The target is the PDZ domain of human amyloid-beta A4 precursor protein-binding family A member 1.

Target sequence: TVLIRRPDLRYQLGFSVQNGIICSLMRGGIAERGGVRVGHRIIEINGQSVVATPHEKIVHILSNAVGEIHMKTMPA

Starting antibody Fv, numbered sequentially along each chain: VH: QVQLQQSGDDLVKPGASVKLSCKASGYTFTFYAMDWIKQRPGQGLEWIGRIIPDKDLTYYNEIFKGKATLTVDISSSTAYIQLSSLSSEDSAVYFCARFERLNIRLDYWGQGTSVTVSS VL: DIQMTQSPASLSASVGETVTITCRTSGDIEDALAWYQQKQGKSPQLLVYNANNLADGVPSRFSGSGSVTQYTLKISSLQPEDFGNYYCQHNKMGRATFGGGTKVEIK

All structures and binding effects described here are computed, and none is measured.

## Mutant 1: heavy 27 and 102

With tryptophan in place of heavy Tyr27 and valine in place of heavy Leu102, the design ranks far better than the start and becomes the template. Leucine rests against target Leu13, Val17, Val59 and Leu62. The shorter valine gives up the first two and adds Ser63, confining itself to the target's helix. Either ring at heavy 27 only grazes target Glu56, and light-chain contacts with target Gln18, Cys23 and Met26 disappear. Valine may fit more comfortably, but the contacts offer no clear explanation, and neither mutation is tested alone.

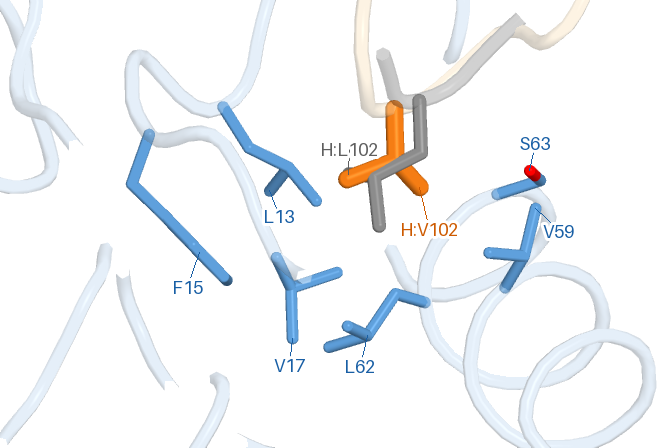
Valine (new, orange) in place of heavy Leu102 (old, gray), with target residues including Val59, Leu62 and Ser63 in blue. Each close-up shows one of several predicted models, with close polar atoms joined by dashes; some don't hold up in repeat predictions, and the text doesn't count them.

## Mutant 2: heavy 32 and light 53

Arginine in place of heavy Tyr32, with histidine in place of light Asn53, gives a poorer predicted binder. Heavy 32 moves its contact from target Glu56 to Val59. Histidine touches target Cys23 but lacks asparagine's hydrogen bonds to Ser16 and Ser24, and heavy Glu100 loses its bond to target His55. These missing polar links may explain the decline. The template stays.

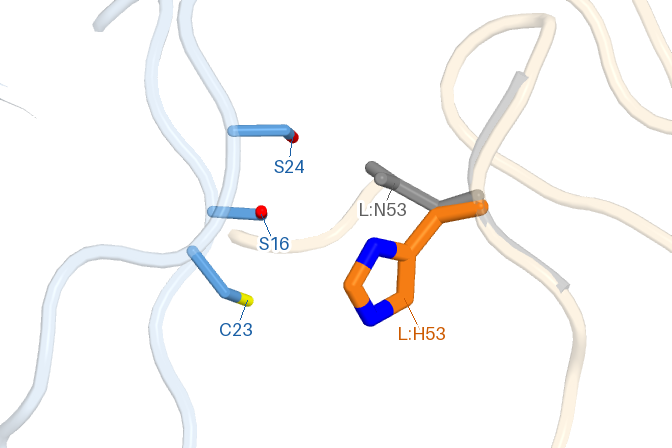
Histidine in place of light Asn53, with target Ser16, Cys23 and Ser24.

## Mutant 3: heavy 103

Proline in place of heavy Asn103 scores far below the template and is dropped. Asparagine lies against target Ser16 and hydrogen-bonds to the backbone of Val17, in a strand. The mutant cannot be placed reliably, so its contacts are unknown. Proline donates no hydrogen bond and restricts the loop's shape, either of which could spoil this attachment.

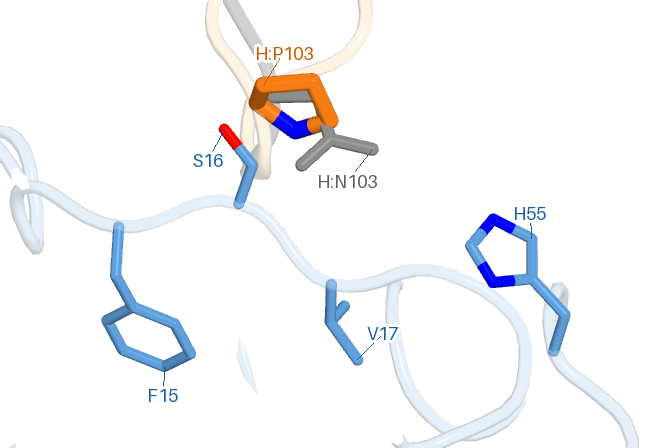
Proline in place of heavy Asn103, with target Ser16 and Val17.

## Mutant 4: light 31

Predicted affinity increases with tryptophan in place of light Asp31. Aspartate only brushes target Arg27, whereas the indole ring spreads over Gly14, Phe15, Ser24, Leu25 and Met26. Neighbouring light Glu30 gains contact with target Met26 and a backbone hydrogen bond to Gln12. Covering this partly nonpolar patch probably supplies the gain, and the mutant becomes the template.

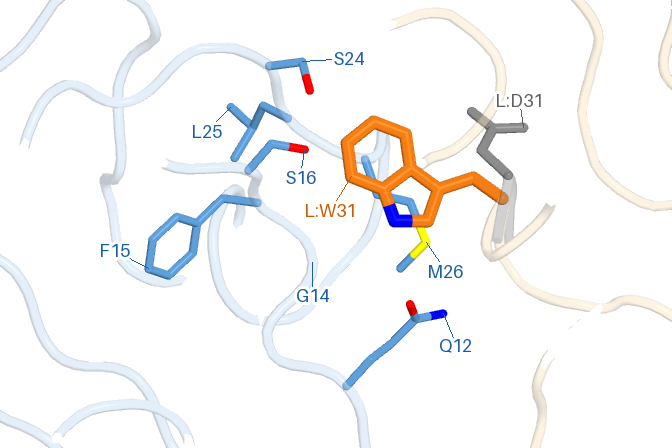
Tryptophan in place of light Asp31, with target Gly14, Phe15 and Met26.

## Mutant 5: heavy 31 and 100

Glutamine in place of heavy Phe31 and tyrosine in place of heavy Glu100 make the design far less likely to bind, by the model. In the template, phenylalanine lies along target Glu56, Lys57 and His60, while glutamate hydrogen-bonds to His55 and touches Val59. Both mutations thus alter the grip on the helix, but without a trustworthy bound structure their effects remain unclear. Neither is kept.

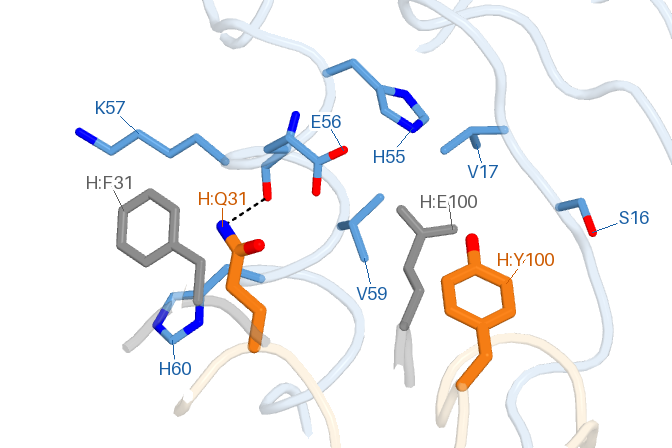
Glutamine in place of heavy Phe31 and tyrosine in place of heavy Glu100, with target His55, Glu56 and His60.

## Mutant 6: heavy 101 and 102, light 31

This mutant has leucine in place of both heavy Arg101 and Val102, and aspartate in place of light Trp31. It ranks far worse, so the template stands. Arginine hydrogen-bonds to target Asn64 and the Ser63 backbone, while its nonpolar replacement hardly reaches Ser63. The other mutations restore starting residues: heavy Leu102 again meets target Leu13 and Val17, and light Asp31 abandons the patch around target Phe15. Losing tryptophan probably contributes, given mutant 4.

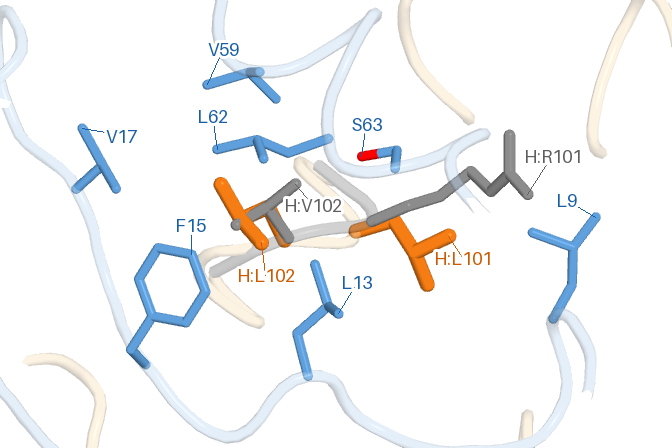
Leucine in place of heavy Arg101 and Val102, with target Leu13, Val17 and Ser63.

## Mutant 7: heavy 31 and 103

With glutamate in place of heavy Phe31 and phenylalanine in place of heavy Asn103, predicted affinity decreases sharply, and both are discarded. No dependable binding arrangement emerges. Glutamate could bring a like charge near target Glu56, where the ring normally rests, and phenylalanine's side chain cannot reproduce the hydrogen bond to the target's Val17 backbone.

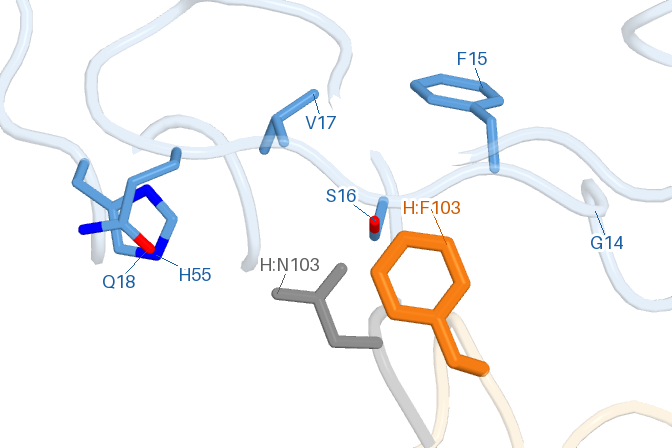
Phenylalanine in place of heavy Asn103, with target Ser16, Val17 and Gln18.

## Mutant 8: heavy 32 and 100

Tryptophan in place of heavy Tyr32, paired with tyrosine in place of heavy Glu100, scores far below the template, which is retained. Tryptophan adds target Val59 to the Glu56 contact. The new tyrosine touches target Ser16 and Val59 but lacks glutamate's bond to His55. The antibody shifts, breaking hydrogen bonds from heavy Asn103 to target Val17 and heavy Arg105 to target Gln18, although heavy Val102 gains a backbone bond with target Leu13. The added bulk may force this rearrangement.

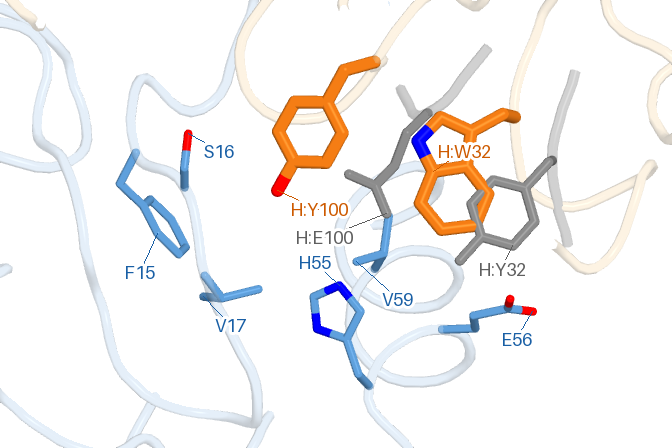
Tryptophan in place of heavy Tyr32 and tyrosine in place of heavy Glu100, with target Ser16, His55 and Val59.

## Mutant 9: heavy 31

Tyrosine in place of heavy Phe31 ranks about the same. Both rings contact target Glu56, Lys57 and His60, suggesting that the hydroxyl adds little to the aromatic surface. The template keeps phenylalanine.

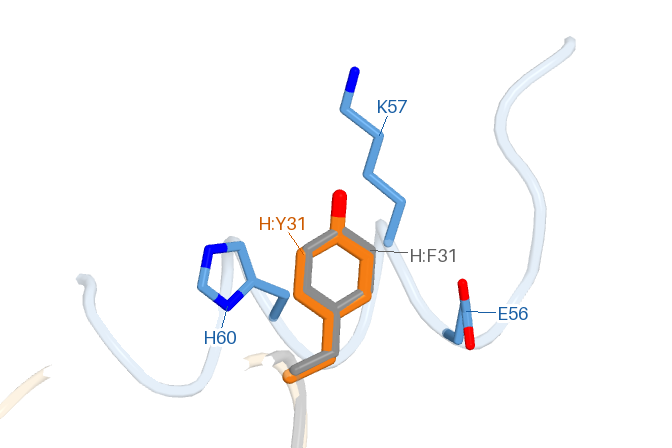
Tyrosine in place of heavy Phe31, with target Glu56, Lys57 and His60.

## Mutant 10: light 92

Predicted affinity is essentially unchanged with tyrosine in place of light Lys92. Neither side chain makes lasting contact with the target, and the template keeps lysine.

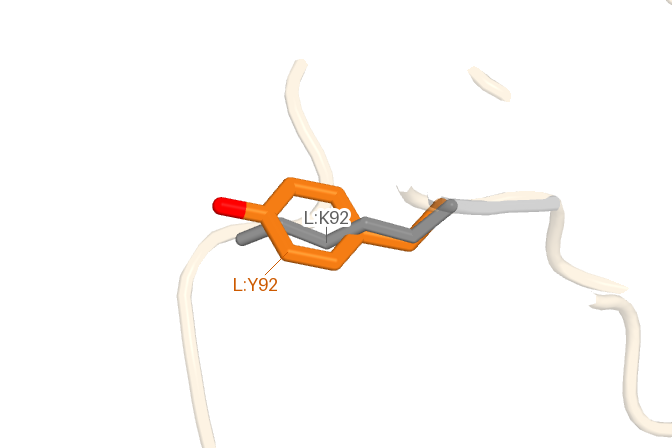
Tyrosine in place of light Lys92, with no target residue close enough to draw.

## Mutant 11: heavy 32 and 104, light 92

Leucine in place of heavy Tyr32, histidine in place of heavy Ile104 and tyrosine in place of light Lys92 yield a better predicted binder, the new template. Leucine keeps the contact with target Glu56 and adds nonpolar Val59. Histidine settles against target Gln12, which isoleucine only skims. Heavy Trp27 and Arg98 now rest on target Glu56, and the heavy Phe31 backbone bonds to target His60, while heavy Thr28 loses its bonds to Glu56. Mutant 10 suggests that the heavy mutations matter more, but neither is isolated.

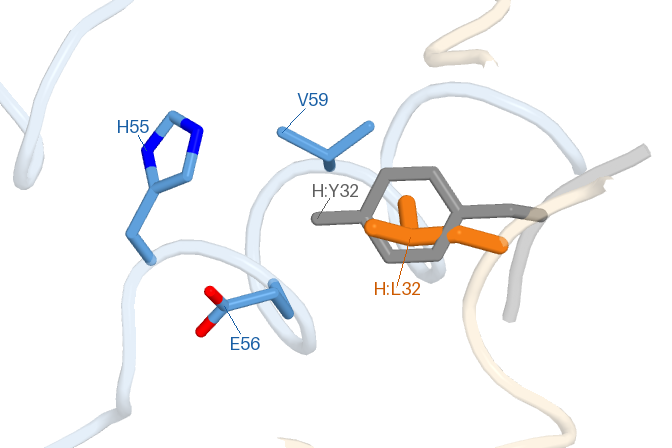
Leucine in place of heavy Tyr32, with target His55, Glu56 and Val59.

## Mutant 12: heavy 31 and 102

Aspartate in place of heavy Phe31 and tryptophan in place of heavy Val102 rank far worse and are not kept. Aspartate retains the helix contacts and adds a salt bridge to target Lys57. Tryptophan reaches beyond valine to target Leu13, Phe15 and Val17. However, heavy Arg101 leaves target Ser63 and Asn64 and approaches the like charge of Arg6. That displacement, or losing the aromatic ring at heavy 31, may outweigh the added contacts.

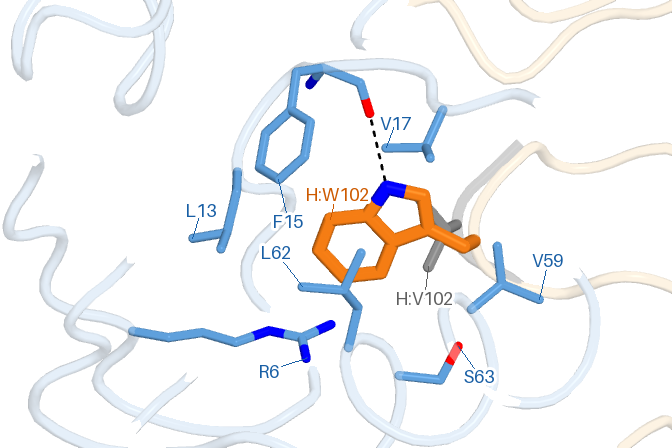
Tryptophan in place of heavy Val102, with target Arg6, Leu13, Phe15 and Val17.

## Mutant 13: heavy 100 and light 50

With glutamine in place of heavy Glu100 and tyrosine in place of light Asn50, the design is a much poorer predicted binder. Glutamine preserves the contacts with target His55 and Val59 but carries no charge. Tyrosine trades a hydrogen bond to target Ser16 for one to the Phe15 backbone and covers Gly14, while light Trp31 loses its hold on target Gly14 and Gln12. Lost charge or competition between the rings could be responsible. The template is unchanged.

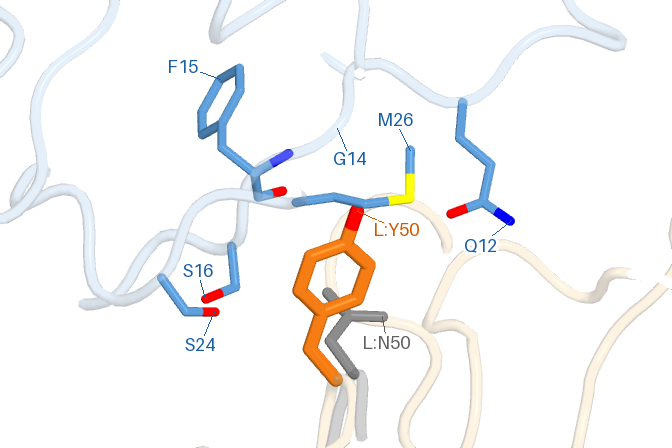
Tyrosine in place of light Asn50, with target Gly14, Phe15 and Ser16.

## Mutant 14: heavy 98 and 101

Histidine in place of heavy Arg98 and serine in place of heavy Arg101 greatly decrease predicted affinity, so both arginines stay. Histidine loses the salt bridge to target Glu56. Serine loses the bond to target Asn64 and only grazes Arg6 and Ser63. Heavy Trp27 and Phe31 also lose helix contacts, suggesting that the shorter side chains cannot hold the antibody there.

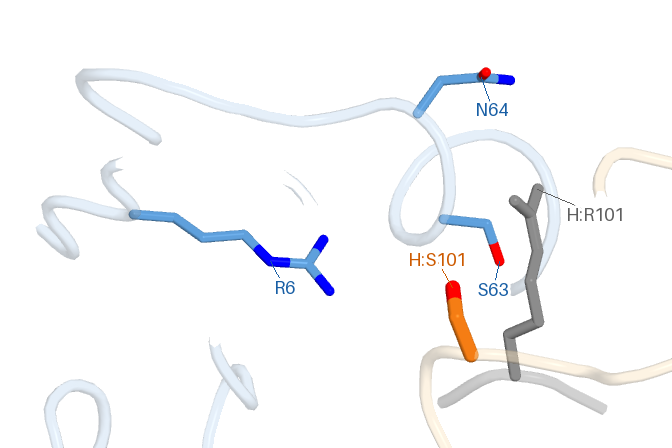
Serine in place of heavy Arg101, with target Arg6, Ser63 and Asn64.

## Mutant 15: heavy 104

Tyrosine in place of heavy His104 scores about level with the template. Either ring lies against target Gln12, apparently serving equally well, and histidine remains.

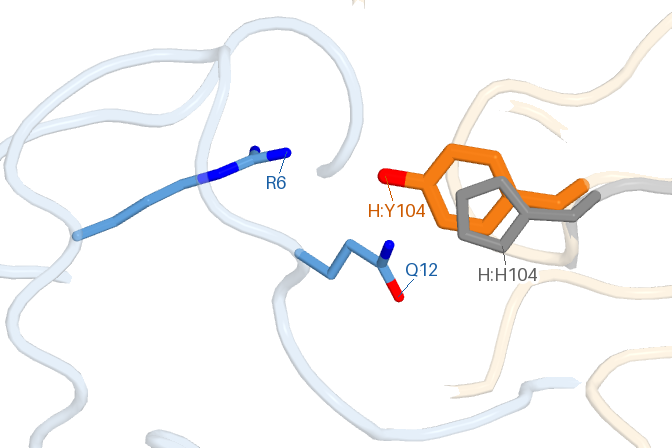
Tyrosine in place of heavy His104, with target Arg6 and Gln12.

## What the predictions favor

The best design is mutant 11, which ranks far better than the start and has a confidently predicted interface. It carries heavy Trp27, Leu32, Val102 and His104, with light Trp31 and Tyr92.

Final sequence: VH: QVQLQQSGDDLVKPGASVKLSCKASGWTFTFLAMDWIKQRPGQGLEWIGRIIPDKDLTYYNEIFKGKATLTVDISSSTAYIQLSSLSSEDSAVYFCARFERVNHRLDYWGQGTSVTVSS VL: DIQMTQSPASLSASVGETVTITCRTSGDIEWALAWYQQKQGKSPQLLVYNANNLADGVPSRFSGSGSVTQYTLKISSLQPEDFGNYYCQHNYMGRATFGGGTKVEIK

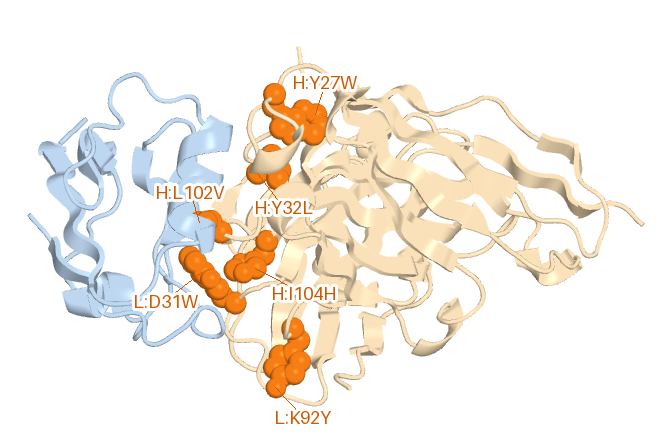
The final complex, with the target pale blue, the binder pale orange and side chains that differ from the start as orange spheres.

Along the target's helix, the predictions favor an aromatic ring at heavy 31 and modest nonpolar side chains at heavy 32 and 102. Polar links surround them: heavy Arg98 to target Glu56, heavy Glu100 to target His55, and heavy Arg101 to target Asn64. Most of these preferences are inferred from combined mutations.

On the target's strands and nearby loops, single mutations support tryptophan at light 31, covering the Phe15 patch, and asparagine at heavy 103, bonding to the Val17 backbone, though only proline is tested alone against it. Heavy 104 accepts histidine or tyrosine, and light 92 appears to matter little.

The predictions disfavor proline at heavy 103, along with combinations that put large rings at heavy 100, 102 or 103 or at light 50, remove the ring at heavy 31, or sacrifice the polar links. Extra contact appears to help only when it leaves the important neighbouring interactions in place.